Researcher: The target is 4-carboxymuconolactone decarboxylase from Actibacterium: MSNDKTTDWNNGLEVVDSVYGAGASGMMKGLEGSPFVHDTVAQLFGEVWKDPTISMRDKRLMVIGVTAGLGRMDLIETQIAGALANDELSEAELAEIPRFLMYYVGAGNASAVFQGIQTAKAKRRG
The starting antibody Fv is: VH: QVQLQQPGAELVKPGASVKLSCKASGYNLPFDKMHWVKQRPGRGLEWIGRINFDDGRPAYNEKFKSKATLQVDKPSSTAYMQLSSLTSEDSAVYYCARFYLSSSSALDYWGQGTTLTVSS VL: QAVVTQESALTTSPGETVTLTCRSSTGAVTTGNDANWVQEKPDHLFTGLIGGTSNRVPGVPARFSGSLIGDKAALTITGGQTEDEAIYFCALKYNSVYVFGGGTKLTVL

The predicted pose of the binder on its target:
């Protein structure tokens, strides 16, 4: 079955919202003409994130590991917001993530993980 | 068009088990979740649990943990709820409802419900 | 377990604005409770209206809106119509578990 570029784009936007939460794709809608953004939306999200071989939860945990290694608290916060919206991680699991990752990314980066989790949780409370 | 198809009625005897089905069609979304809701006359709605289609992970209302078992069959886009050790208190209408995070984060589409009658 | 409380009944007229509320026994309702609003019409016809506190389901008329007002979730129907006569349920999420309110019967005269 062949898809056109508009169908692939719209499918990808829907997946962006599934991964990060309703409305997350809003920042991307004005950027359809960018080849980089189009490929990000249509291929990374519309094909790779959508592929069921690895669950959304497991892919998210992998991305949290990558962003922890980069020390990117802002990207960790975004991933945790998506996890909370999807009911993917329990309180006990959230508490274990920075503890586990410290052994691989170091205490400084694990502190960014911890703070990103706390920020995402705080934003859901209001 | 999104549709959730449920059998209209099931008649079972006390002590037996029943497996209620909910077949989803009209969309191709691997990330949807299926919720199950019980309605008895005059008693409003009780949330039973939900299950993720992509990984089969369930969550349950504590009240129903020993009563209900949720399953999915991803190739057929069908969710199942097994109710065990049936009693007259299990006689109710049972709904499946789709939760999809994209766009609305809502229980957006509901099945027509299965009327379960537990009677000797 | 949390108790979710709604008005048992409300009456409105065509063209008027009515607001239904949804209160949590555990404290103020927040966006983390992911408030959902569902409409039940006769013969068990359930339709989702709002999710995530304020996100309208595609195809739902714009007169329906969801919000937080004070400590409660709210469904506002702006310019209500006769076909809006129905029972409206809210559901609030607590740690991945939903709890439904008792439902509000809305009468449109």
How does it sit?

Modeller: These structures and binding effects are predictions, so experiments might disagree. Numbering is sequential along each chain; H: marks heavy, L: light, and target residues have no prefix. H:F31 rests against V15, S18, K50 and M56, while CDR-H3 meets the helix carrying E14 and S18. H:K33 hydrogen-bonds to N86, L:D34 forms a salt bridge with R124, and L:K93 pairs with D87.

Researcher: The first trial is L:G32A, in CDR-L1. What happens?

Modeller: Predicted binding is essentially unchanged. Alanine keeps the backbone-to-backbone hydrogen bond with R124 and adds side-chain contact, but another bond to R124 goes, as do the contacts of L:T30. The starting design remains the incumbent.

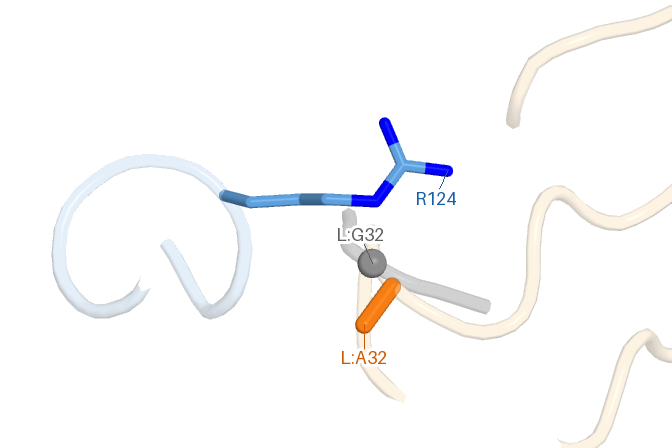
L:G32A beside R124, with the old side chain gray, the new one orange and target residues blue. Throughout, dashed lines are the polar contacts of just the one model drawn; the description keeps to bonds found in a majority of the models.

Researcher: And H:D54S + L:S96V, in CDR-H2 and CDR-L3?

Modeller: The pair is predicted to weaken binding. H:D54 hydrogen-bonded to the M56 backbone, whereas the shorter serine only grazes S55. Valine still touches D87 but lacks the hydroxyl that bonded to it. Either loss could matter, and neither substitution is kept.

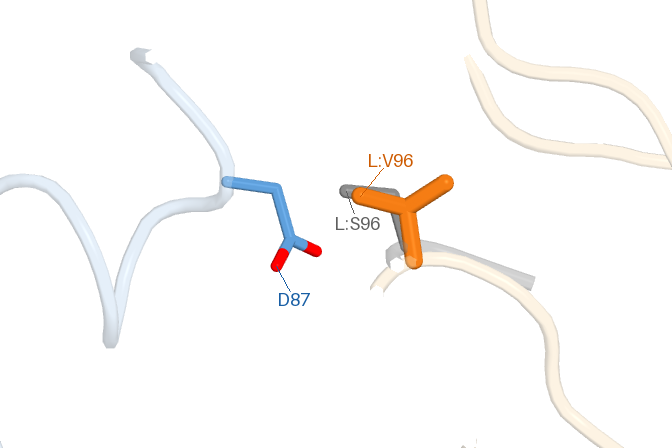
L:S96V beside D87.

Researcher: What about H:K33Y + H:R57Y, in CDR-H1 and CDR-H2?

Modeller: The predicted effect is strongly negative, and the pair is dropped. Lysine bonded to N86, and arginine lay against the target's own R57 despite their like charges. With tyrosines in place of these flexible, charged side chains, the complex cannot be placed reliably, so the new contacts are unknown.

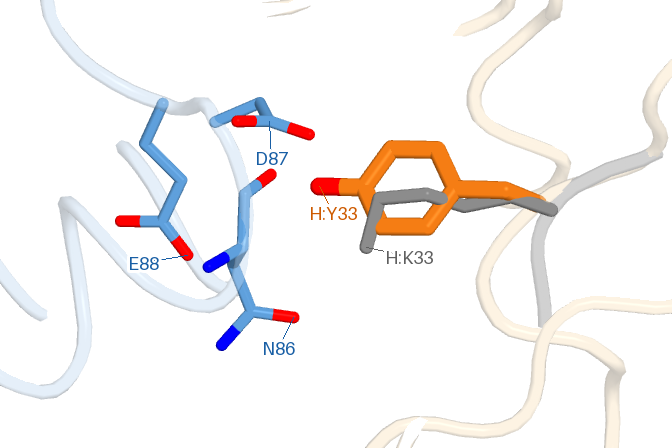
H:K33Y laid onto the earlier design's pose, near N86, D87 and E88.

Researcher: What does H:S103N do in CDR-H3?

Modeller: It makes no clear difference to predicted binding. Serine skims A22, and asparagine only skims D17 and A22, its amide finding no hydrogen-bond partner on the target. The incumbent stays.

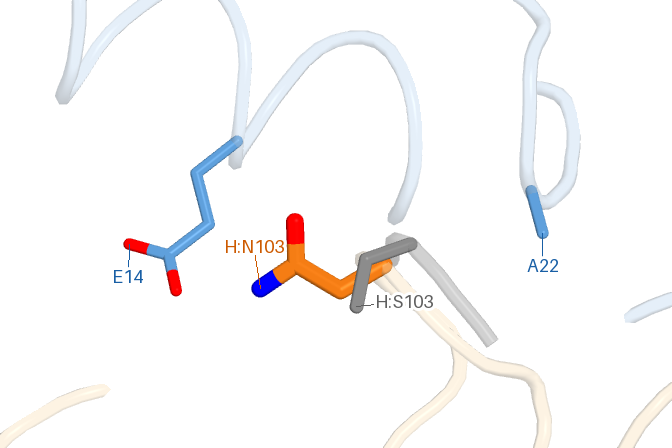
H:S103N with E14 and A22.

Researcher: And H:L101P, in the same loop?

Modeller: The predicted effect is neutral, so leucine stays. Its contacts with S18, G21 and A85 give way to a hydrogen bond from proline's backbone to S18, while H:S102 loses E14. These changes may offset one another.

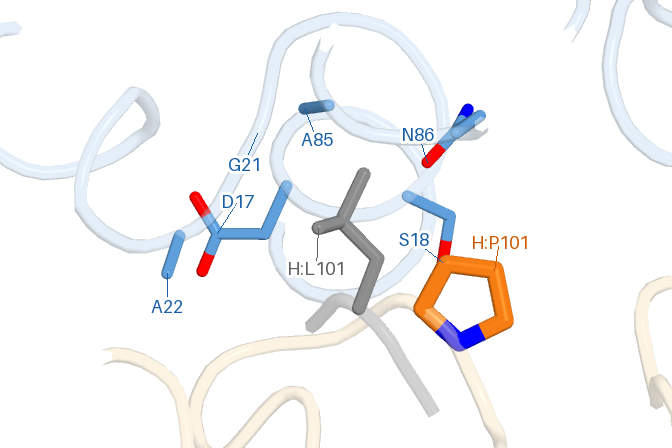
H:L101P with D17, S18, G21, A22, A85 and N86.

Researcher: How does H:P30V fare in CDR-H1?

Modeller: It is predicted to bind about as tightly as the incumbent, and is set aside. Proline leans on K50, while valine just brushes K50 and P52, suggesting that this contact contributes little.

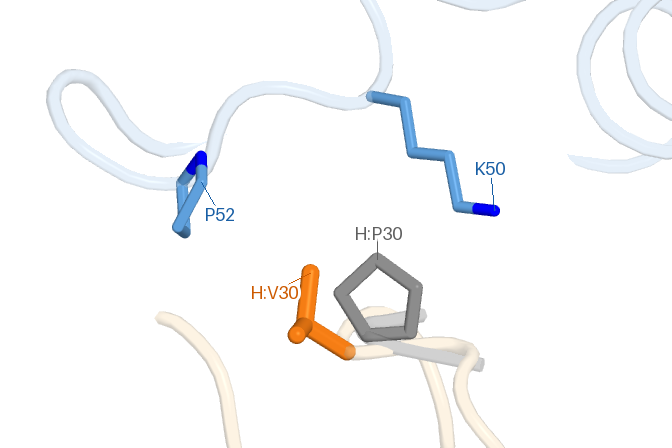
H:P30V near K50 and P52.

Researcher: What about H:Y100G + H:S102G, both in CDR-H3?

Modeller: Together they are predicted to strengthen binding, and this becomes the incumbent. Tyrosine touched E14, and serine bonded to the E14 backbone. Now H:G100 makes no lasting contact, but the backbone of H:G102 bonds to S18. Elsewhere, H:R57 gains a salt bridge with E93, and H:K33 switches to the N86 backbone. Glycines may let the loop settle better against the helix, though neither can be credited alone.

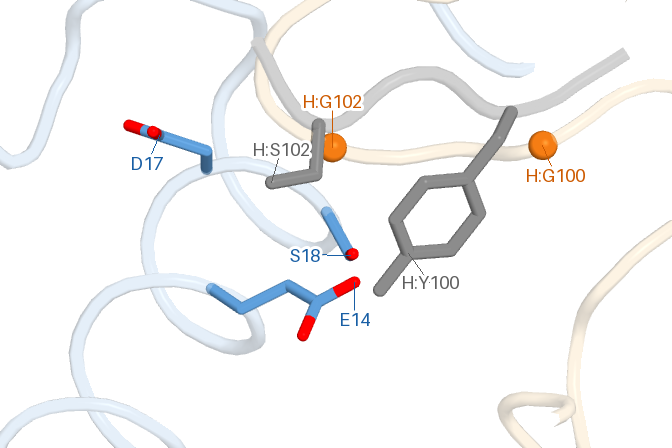
H:Y100G + H:S102G with E14, D17 and S18.

Researcher: What follows from H:G102P?

Modeller: This variant is predicted to bind much more weakly, so glycine stays. Proline touches E14, but the backbone bond to S18 disappears. Its ring restricts the backbone and removes the amide hydrogen, either of which could spoil the fit.

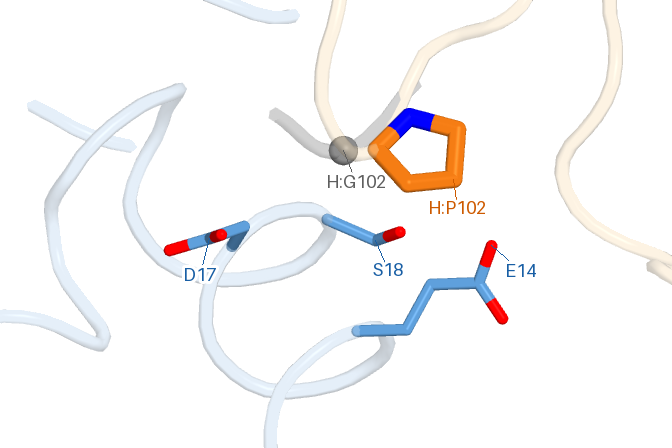
H:G102P with E14, D17 and S18.

Researcher: And H:S105Y, further along CDR-H3?

Modeller: The predicted effect is positive, and tyrosine joins the glycines in the incumbent. Serine hardly reached A22. Tyrosine lies against D17, S18, G21, A22 and A85, and hydrogen-bonds to N86 and the backbone of D17, S18 and G21. A large ring with a polar tip seems to suit this patch of small residues and exposed backbone. H:Y27 also reaches E14, and H:R50 bonds to the D87 backbone.

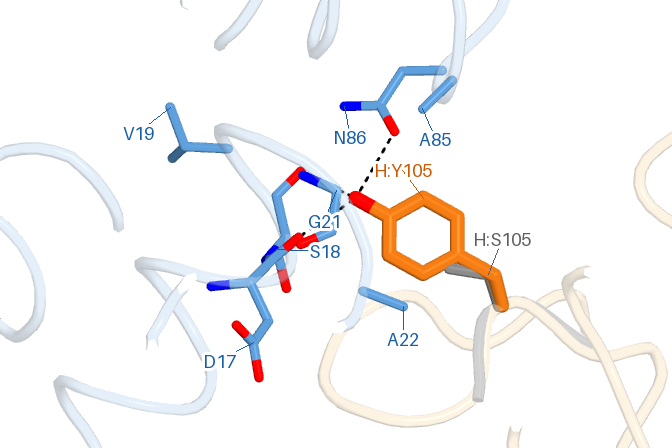
H:S105Y with D17, S18, V19, G21, A22, A85 and N86.

Researcher: What does H:L101Y do?

Modeller: It is predicted to weaken binding and is discarded. Both side chains touch S18 and N86, so the contacts do not explain the result. Since proline was tolerated on the starting design, the aromatic ring may simply be too bulky.

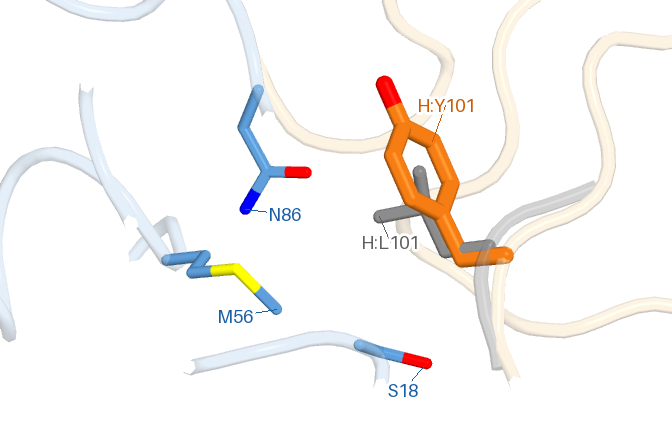
H:L101Y with S18, M56 and N86.

Researcher: How about H:G102T + H:Y105S?

Modeller: Predicted binding weakens sharply, and the incumbent stands. Threonine trades the S18 backbone bond for contact with E14, while serine gives up the tyrosine's network and merely grazes A22. H:Y27 and H:L29 also lose E14. Both substitutions plausibly contribute, in unknown shares.

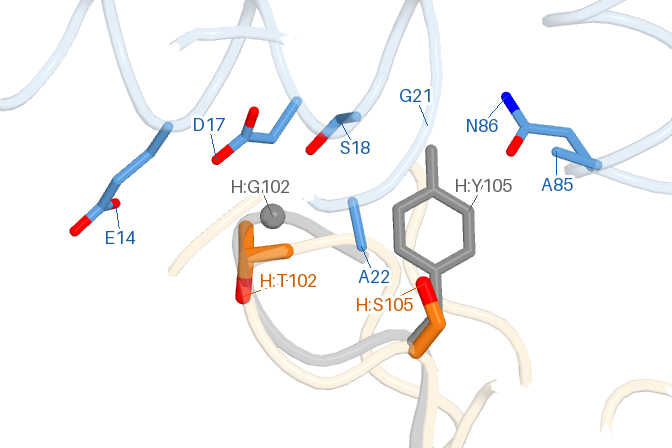
H:G102T + H:Y105S with E14, D17, S18, G21, A22, A85 and N86.

Researcher: And L:S96L, in CDR-L3?

Modeller: Predicted binding holds about level, and serine stays. Leucine loses the hydrogen bond to D87 but touches both D87 and S90. That bond therefore seems dispensable, at least when a longer side chain supplies other contact.

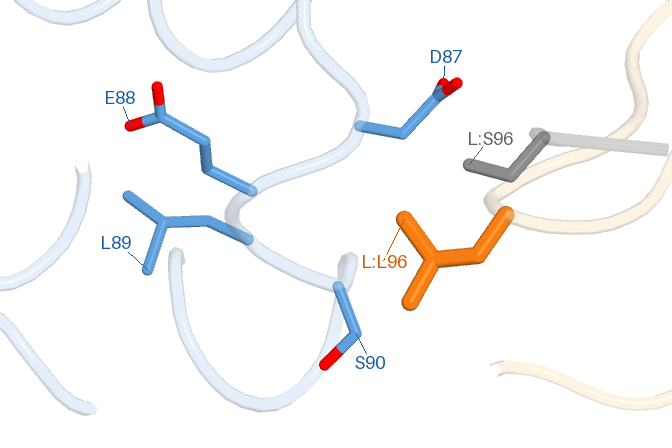
L:S96L with D87, E88, L89 and S90.

Researcher: What about H:G102S + H:Y105Q?

Modeller: The predicted effect is negative, so neither is adopted. Serine, like proline and threonine, touches E14 instead of bonding to S18. Glutamine is polar but lacks tyrosine's flat surface, and it makes only glancing contact with G21, A22, A85 and N86. The two effects cannot be separated here.

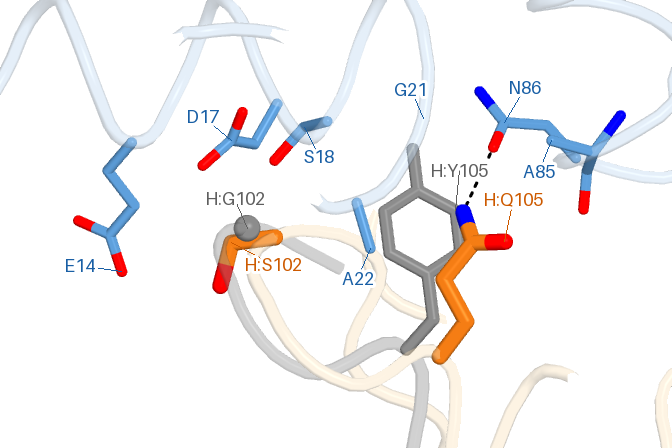
H:G102S + H:Y105Q with E14, D17, S18, G21, A22, A85 and N86.

Researcher: How does H:F31L fare in CDR-H1?

Modeller: Leucine is predicted to bind more weakly, so phenylalanine stays. The ring spans V15, S18 and M56, while leucine reaches only M56, and nearby H:Y27 and H:L29 lose E14. This largely hydrophobic patch appears to need the broader side chain.

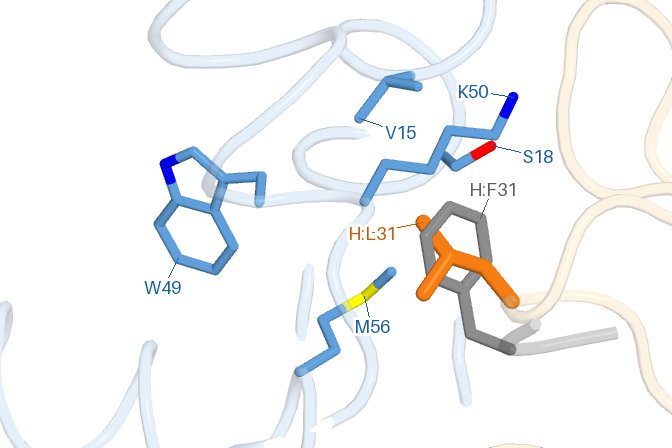
H:F31L with V15, S18, W49, K50 and M56.

Researcher: And H:L101Y + L:G32A together?

Modeller: The combination is predicted to weaken binding and is not kept. Tyrosine again touches S18 and N86, and alanine again swaps a bond to R124 for side-chain contact. Their separate trials point to the tyrosine as the likelier cause.

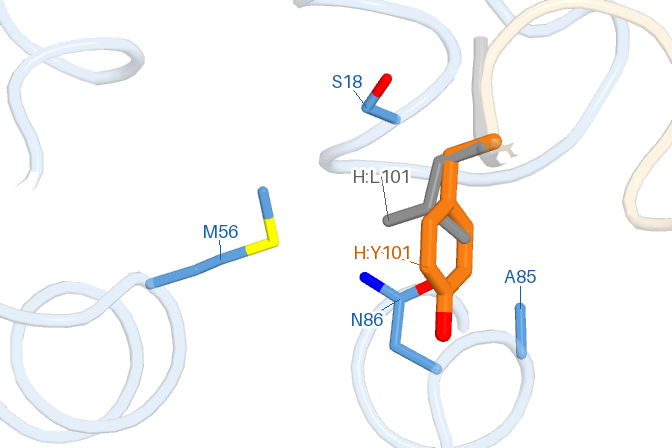
H:L101Y with S18, M56, A85 and N86.

Researcher: What does H:S103V do?

Modeller: The predicted effect is negligible, and the incumbent stays. Serine brushes D17 and A22, and valine only A22. As with asparagine, the side chain seems too peripheral to matter.

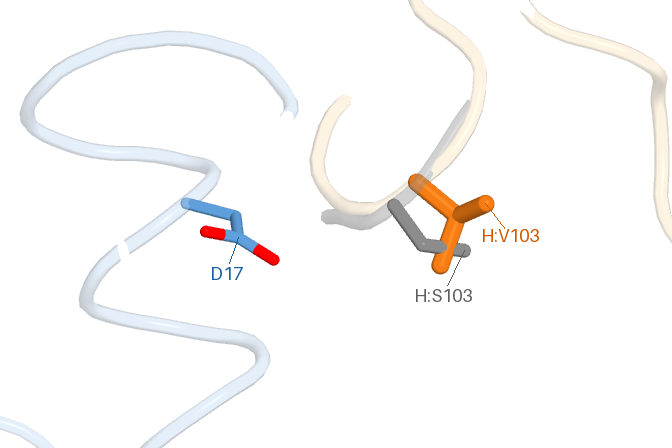
H:S103V near D17.

Researcher: Which design is best overall?

Modeller: The one carrying H:Y100G + H:S102G + H:S105Y. It is predicted to bind far more tightly than the start, with a confidently modelled interface: VH: QVQLQQPGAELVKPGASVKLSCKASGYNLPFDKMHWVKQRPGRGLEWIGRINFDDGRPAYNEKFKSKATLQVDKPSSTAYMQLSSLTSEDSAVYYCARFGLGSSYALDYWGQGTTLTVSS VL: QAVVTQESALTTSPGETVTLTCRSSTGAVTTGNDANWVQEKPDHLFTGLIGGTSNRVPGVPARFSGSLIGDKAALTITGGQTEDEAIYFCALKYNSVYVFGGGTKLTVL

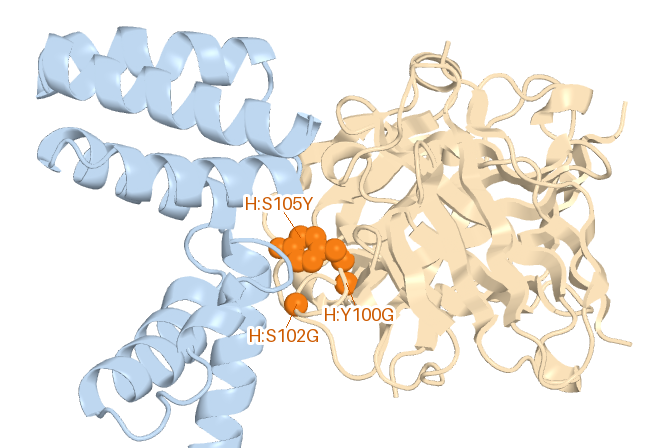
The final complex, with the target pale blue, the binder pale orange and side chains that differ from the start as orange spheres.

Researcher: What does this target want from a binder?

Modeller: The predictions favor aromatic side chains on either side of S18: phenylalanine at H:31 against V15 and M56, and tyrosine at H:105 reaching G21, A85 and N86. They also favor glycines at H:100 and H:102, introduced together, with the latter's backbone bonding to S18. Polar contacts surround this core: H:K33 with N86, H:D54 with M56, H:R57 with E93, L:K93 with D87 and L:D34 with R124, though none is tested alone.

H:30, H:103 and L:32 tolerate the substitutions tried, and L:96 accepts leucine. The predictions argue against proline at H:102, tyrosine at H:101 and leucine at H:31. They also disfavor replacing H:G102 and H:Y105 together, and the pairs H:K33Y + H:R57Y and H:D54S + L:S96V.